# Minibinder variants against a bacterial DUF2442 domain-containing protein

Target sequence: MQAYRYNSPVGTFTIKQVGHCRYELWIKDELLGVYENAESAAKDVATFDTNHVKWDRFENQLDNYPNDLSDWTEVKEESPRY

Starting binder sequence: SNKELEEREDRRFVISIAEKVRRKLEFVRRAGSPEAIQYRFRAPDGVVVLSGNASKSDKARVREIVVNRLREIVSSERNIRLLERLLREVLQ

Predicted starting complex, target first:
Amino acid sequence: MQAYRYNSPVGTFTIKQVGHCRYELWIKDELLGVYENAESAAKDVATFDTNHVKWDRFENQLDNYPNDLSDWTEVKEESPRY
Amino acid sequence: SNKELEEREDRRFVISIAEKVRRKLEFVRRAGSPEAIQYRFRAPDGVVVLSGNASKSDKARVREIVVNRLREIVSSERNIRLLERLLREVLQ
């Protein structure tokens, strides 16, 4: 399963693939939303549209933030195990 | 003054939050199924999911959650009342 991470001033964002065409956007331990693809989740972060008000408050105030998924770090998650 | 500047910036922020909620509602309504795109709004007593089949009650809860979260960082009651009014309009 794919995962992507971005370390931000308000914590680590994670995009986790949890099934076919099913991705979750997380901030630390809080689930923010479900998307059909990772690019859409990354877009919401890039446009400060995450429902995490501390991040969304930074709109127009940060010099450095991800523009799209290519600015995230891809991580391979291991399969579930016992 | 710093307070007037802060209040003007908070006003722009609450307007942008309401516009973003409107776009989310439009986006989930265009999804092919209510499971395909979901936005989660967390409160101390649970989570409300905004999806294409959100009820009137779900939308009222989303409004309440967003207002309560912004009370933590927006000090002007005028701006909070503006946010609540805008959310009532966009979450119809």

All structures and binding effects described here were predicted by computation, and none is an experimental measurement.

## Binder helix 1 and strand 1

The replacement F27R in binder helix 1 was predicted to be beneficial relative to the start, and this design became the incumbent, the best so far. Phe27 had made no steady contact with the target, whereas Arg27 formed salt bridges with target Asp44 and Asp49. A long, positively charged side chain probably suited these acidic residues better than a neutral ring did.

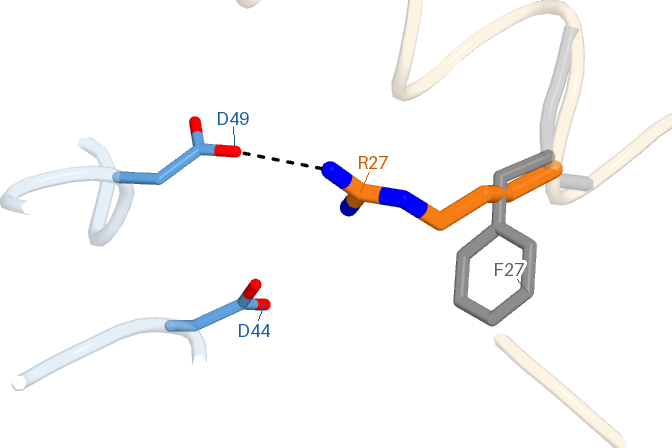
F27R is shown with the old side chain in gray, the new one in orange, and target Asp44 and Asp49 in blue. In every panel, a dashed line is a polar contact in that particular model; the discussion ignores those that don't recur across predictions.

In strand 1, Q38R was predicted to be strongly deleterious and was discarded. Gln38 had rested against target Val34 and paired with it through backbone hydrogen bonding, while the Arg38 design could not be placed reliably. Arginine offers the same backbone groups, so its extra length or charge was the likely difficulty.

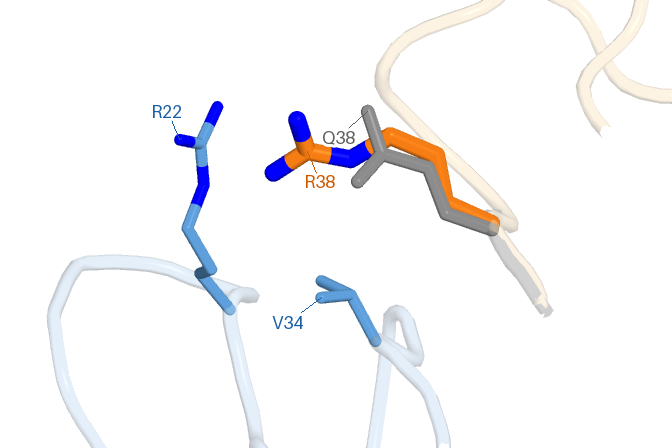
Q38R is shown with target Arg22 and Val34.

The next design combined F41N and R42A, with a strongly deleterious predicted effect. In the incumbent, Phe41 lay against target Asn51, and Arg42 touched target Glu30 and formed a salt bridge with it. No dependable binding geometry emerged for the variant. Losing the aromatic surface, the positive charge or both could have been responsible.

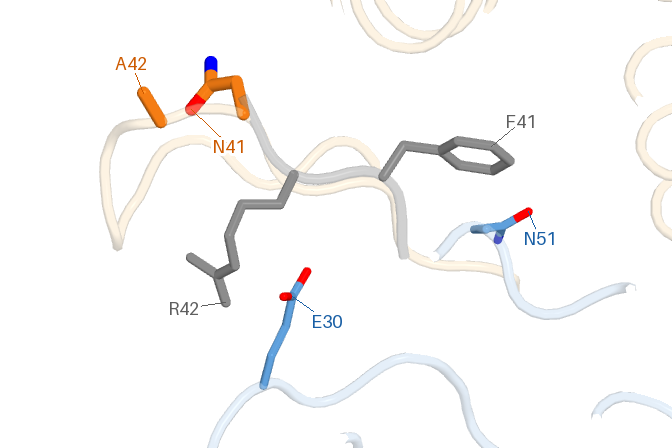
R42A and F41N are laid onto the earlier design's pose, with target Glu30 and Asn51.

Together, K24R and R40K were predicted to be deleterious. Binder Lys24 had contacted and hydrogen-bonded to target Asp49 and Asn51, also pairing with the aspartate's charge. Binder Arg40 had covered target Leu31 and Leu32 and bonded to the Leu32 backbone. Both replacements preserved charge, yet the modelled complex became uncertain, suggesting that side-chain shape mattered at one or both positions.

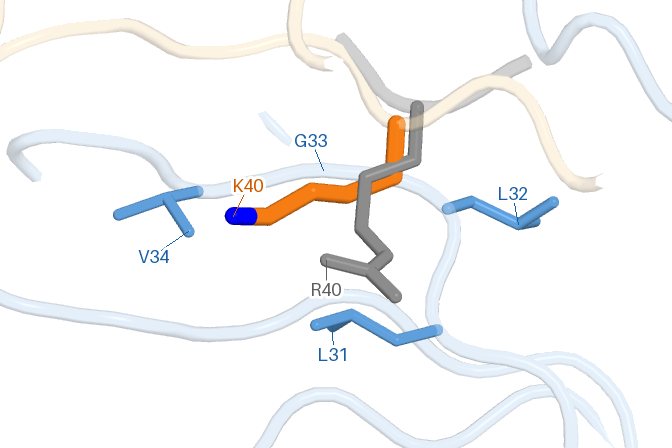
R40K is shown with target Leu31, Leu32, Gly33 and Val34.

For R27Y with Y39I, the prediction was strongly deleterious, and the binder had no well-defined placement. The design removed the charge that paired Arg27 with target Asp44 and Asp49, along with the Tyr39 ring that lay against target Tyr35. The cost could not be divided between these losses.

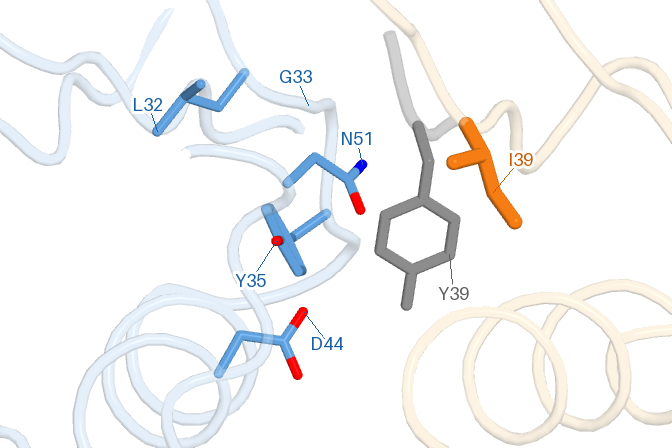
Y39I is overlaid on the earlier design's pose, with target residues including Tyr35, Asp44 and Asn51.

Y39V alone was predicted to be strongly deleterious. Valine generally suits a strand, but it is probably too short to reproduce the contact between binder Tyr39 and target Tyr35. This replacement was enough to leave the binding mode unresolved, even with Arg27 present.

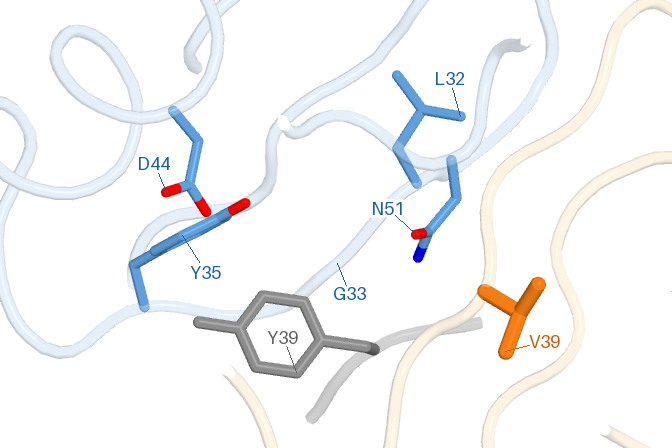
Y39V is placed on the earlier design's pose, with target Leu32, Gly33, Tyr35, Asp44 and Asn51.

Pairing R27H with Y39T was also predicted to be strongly deleterious, so the F27R design remained the incumbent. No credible complex was obtained. Histidine, shorter and mostly uncharged, was unlikely to sustain the salt bridges of Arg27, and threonine offered no ring to target Tyr35. Every design with a β-branched residue at binder position 39 fared poorly, although only Y39V isolated that position.

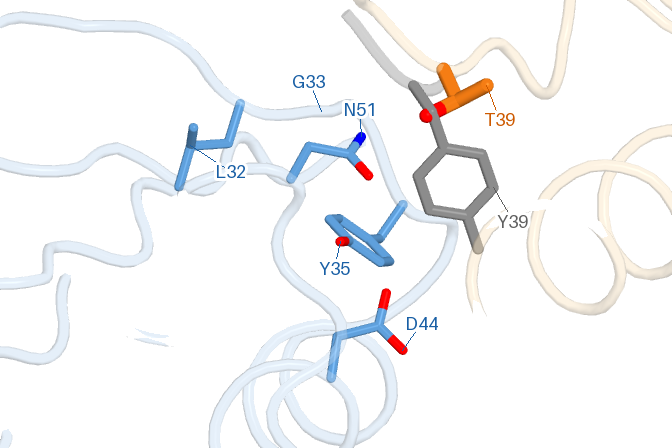
Y39T is superimposed on the earlier design's pose, with target residues including Tyr35, Asp44 and Asn51.

## Binder helix 1 and the adjoining loop

I17L in helix 1 and I37V in the loop were jointly predicted to be beneficial, and both entered the incumbent. Ile17 had only grazed target Asp56, and Leu17 made no steady contact. Val37 sat against target Glu36, as Ile37 had. Elsewhere, binder Phe13 lost contact with target Asp56, and binder Leu70 with target Val53. These contacts did not explain the gain, and neither replacement could be credited alone.

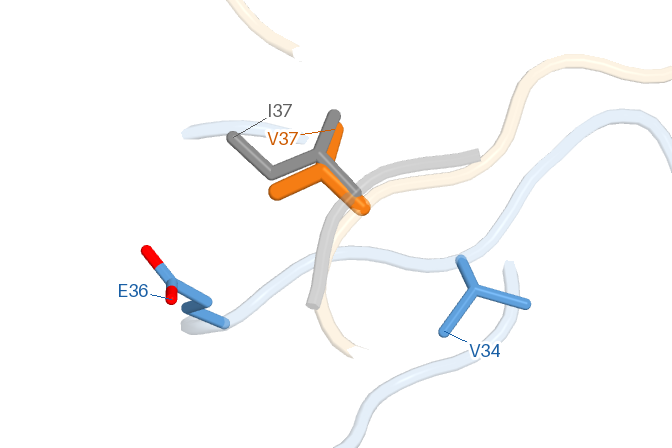
I37V is shown with target Val34 and Glu36.

A design carrying K20W and K24L was predicted to be strongly deleterious. Binder Lys20 had hydrogen-bonded to the backbone of target Thr47 and Phe48, lain along Asp49 and formed a salt bridge with Glu59. Binder Lys24 had engaged target Asp49 and Asn51. The variant had no reliable docked position, plausibly because hydrophobic side chains could not stand in for the lysines on this polar, acidic surface.

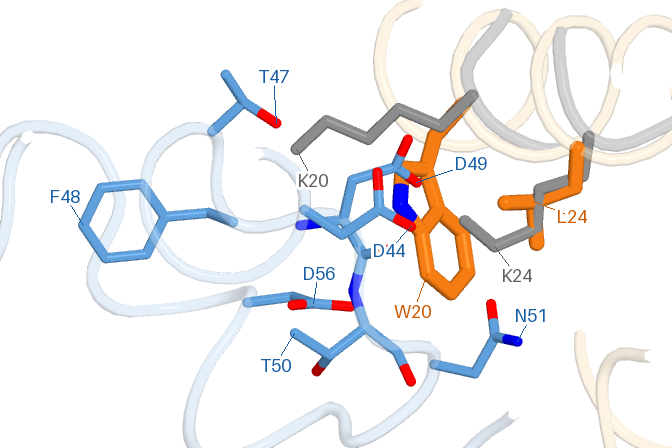
K20W and K24L are laid onto the earlier design's pose, with target residues including Thr47, Phe48, Asp49 and Asn51.

The loop replacement A36P had a deleterious predicted effect. Ala36 had touched target Glu36, but Pro36 kept no steady contact. The backbone hydrogen bond from binder Glu35 to target Arg22 also disappeared, as did the salt bridge from binder Arg27 to target Asp49. Proline restricts backbone geometry and may have shifted the loop and its neighbors.

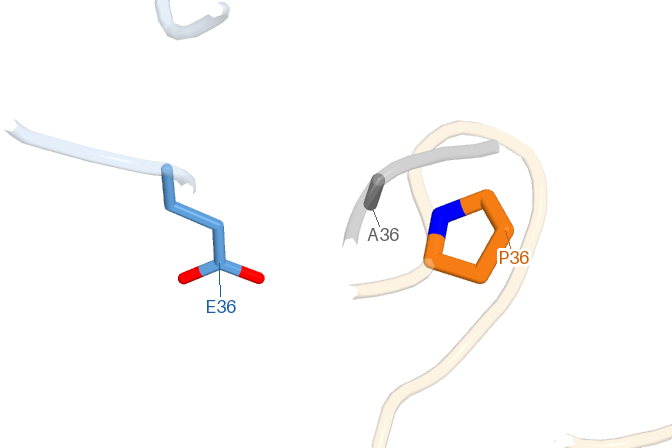
A36P is shown with target Glu36.

Back in helix 1, K20N was predicted to be strongly deleterious. Asn20 still bonded to the backbone of target Phe48 and touched Asp49, to which it added a hydrogen bond. However, the links to the target's Thr47 backbone and Glu59 were gone. A short, neutral amide apparently could not replace the reach and charge of lysine.

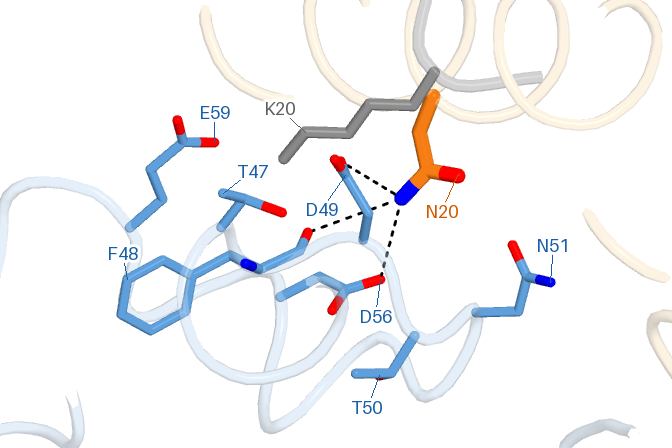
K20N is shown with target residues including Thr47, Phe48, Asp49 and Glu59.

At the same position, the prediction for K20H was strongly deleterious, and the incumbent kept Lys20. His20 retained the contacts with target Phe48 and Asp49 but, like asparagine, lost those with Thr47 and Glu59. Renewed contact between binder Phe13 and target Asp56 did not compensate. The shared losses supported a preference for a long, cationic side chain here.

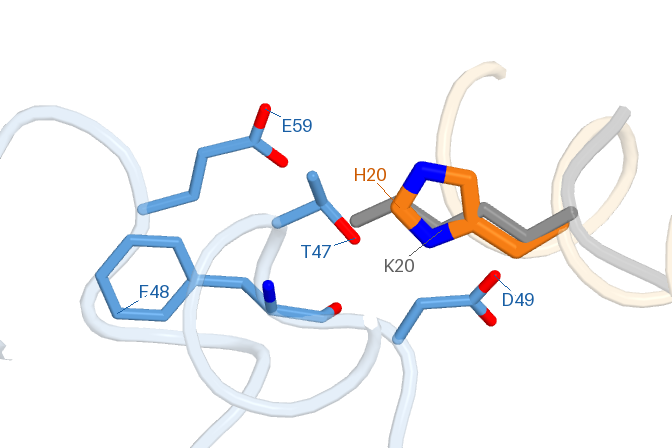
K20H is shown with target Thr47, Phe48, Asp49 and Glu59.

## Binder helix 2 and the rest of the binding face

V66L in helix 2 was predicted to be strongly beneficial and gave the new incumbent. Val66 had no steady target contact, and Leu66 only brushed target Asn51. Elsewhere, binder Phe13 gained contact with target Asp56, and binder Ile73 with target Lys54. The leucine's own contact seemed too slight to explain the effect, so the longer side chain may have helped by adjusting how the helices sat on the target.

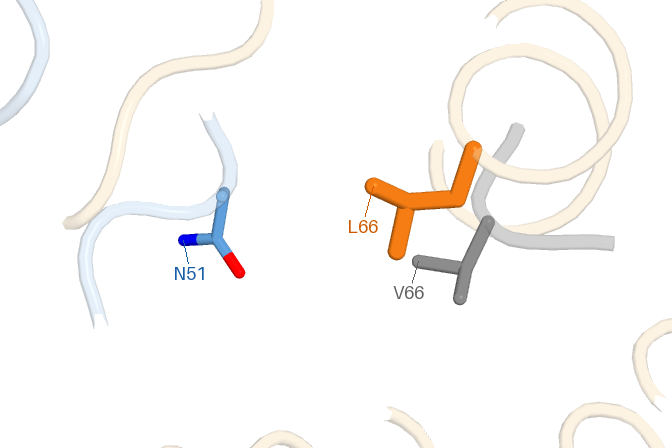
V66L is shown with target Asn51.

In the loop, V37A was predicted to be strongly deleterious. Val37 had leaned on target Glu36, whereas Ala37 made only marginal contact with target Val34. Binder Arg27 lost its salt bridges to target Asp44 and Asp49 and lay against Tyr35 instead, while binder Tyr39 gained a hydrogen bond to target Asp44. The bulk of valine may therefore have helped hold the surrounding interface in position.

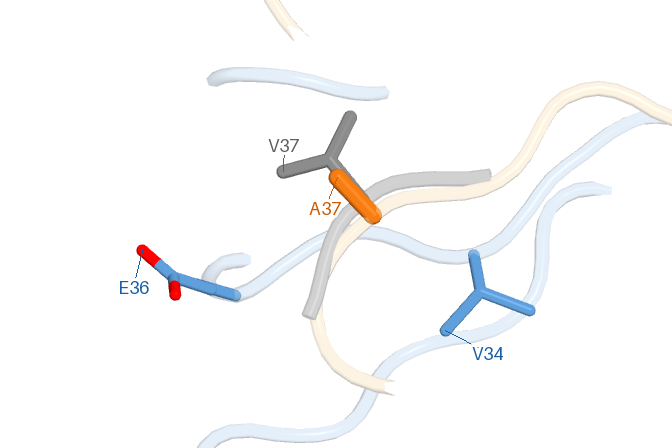
V37A is shown with target Val34 and Glu36.

The combination of A36L and F41W gave a strongly deleterious prediction. Leu36 still met target Glu36, Trp41 still met target Asn51, and binder Arg42 gained a backbone hydrogen bond to target Glu30. The contacts did not account for the decline, although one or both larger side chains may have fitted poorly.

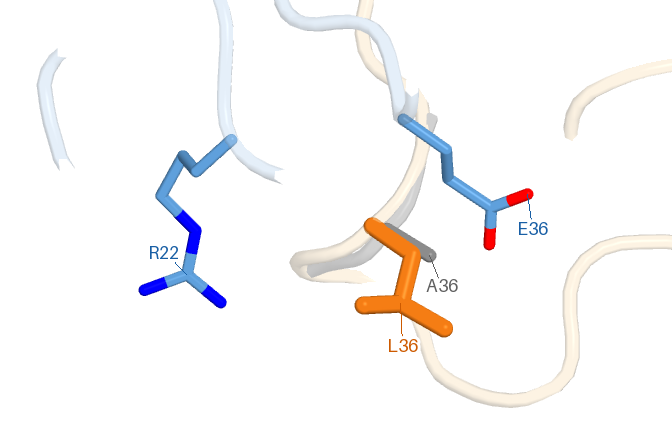
A36L is shown with target Arg22 and Glu36.

Introduced together, V37L and I73R were predicted to be strongly deleterious. Binder residue 37 switched its contact from target Glu36 to Tyr35, and binder Tyr39 gained a hydrogen bond to target Asp44. Ile73 had nestled against target Val53, Lys54 and Arg57, but Arg73 scarcely reached Arg57. Lost packing and charge repulsion were plausible causes, though the loop replacement may also have contributed.

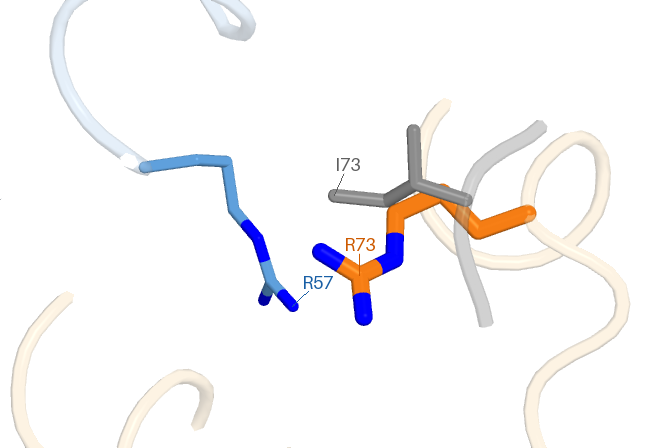
I73R is shown with target Arg57, with the old binder laid onto the new pose.

On its own, K24R was predicted to be deleterious. Arg24 kept the lysine's packing against target Asp49 and Asn51 and its salt bridge to Asp49, and added a salt bridge to target Asp56 and a hydrogen bond to Asn51. It lost the hydrogen bond to the Asp49 backbone. That bond, or the fit of lysine's compact tip, may have mattered more than the added contacts.

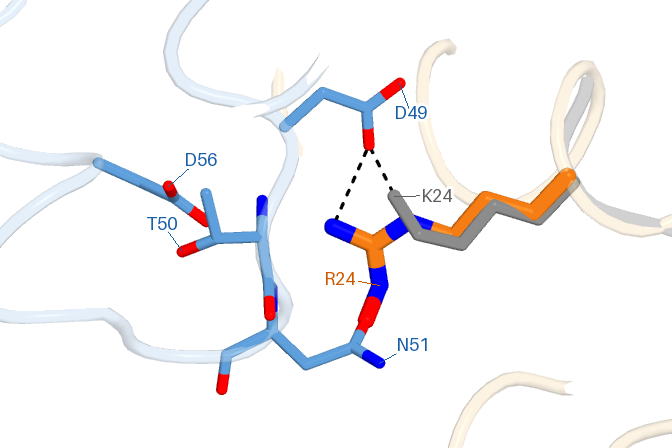
K24R is shown with target Asp49, Thr50, Asn51 and Asp56.

## The whole interface

The best design overall carried I17L, F27R, I37V and V66L, a combination predicted to be strongly beneficial relative to the start. Its interface was modelled with confidence.

Final binder sequence: SNKELEEREDRRFVISLAEKVRRKLERVRRAGSPEAVQYRFRAPDGVVVLSGNASKSDKARVREILVNRLREIVSSERNIRLLERLLREVLQ

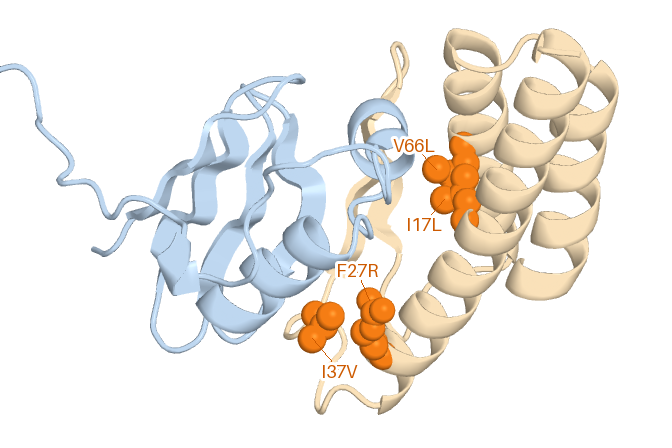
The final complex is shown with the target in pale blue, the binder in pale orange, and side chains that differ from the start as orange spheres.

The predictions favored long, positively charged side chains on binder helix 1, facing target Asp44, Asp49 and Glu59. Arginine suited position 27, and lysine was preferred at positions 20 and 24, where it also bonded to the target backbone. Shorter, neutral residues at 20 were costly, and even arginine was a poorer choice at 24.

Along the binder strand, the favored design paired the backbones of Gln38 and Arg40 with target Val34 and Leu32 and set the aromatic Tyr39 against target Tyr35. Arginine at 38 and valine at 39 were disfavored. Binder Phe41 and Arg42 were also retained, although they were varied only in combinations. In the loop, the predictions favored a small Ala36 and a medium-sized Val37 against target Glu36, and argued against proline at 36 or alanine at 37.

On binder helix 2, leucine was preferred to valine at position 66. Nonpolar Ile73, together with Phe13 of helix 1, covered the target helix around Val53 and Arg57, and binder Asp10 paired with that arginine. Added positive charge was thus favored where it faced the target's Asp44 and Asp49, and is probably best avoided beside its Lys54 and Arg57.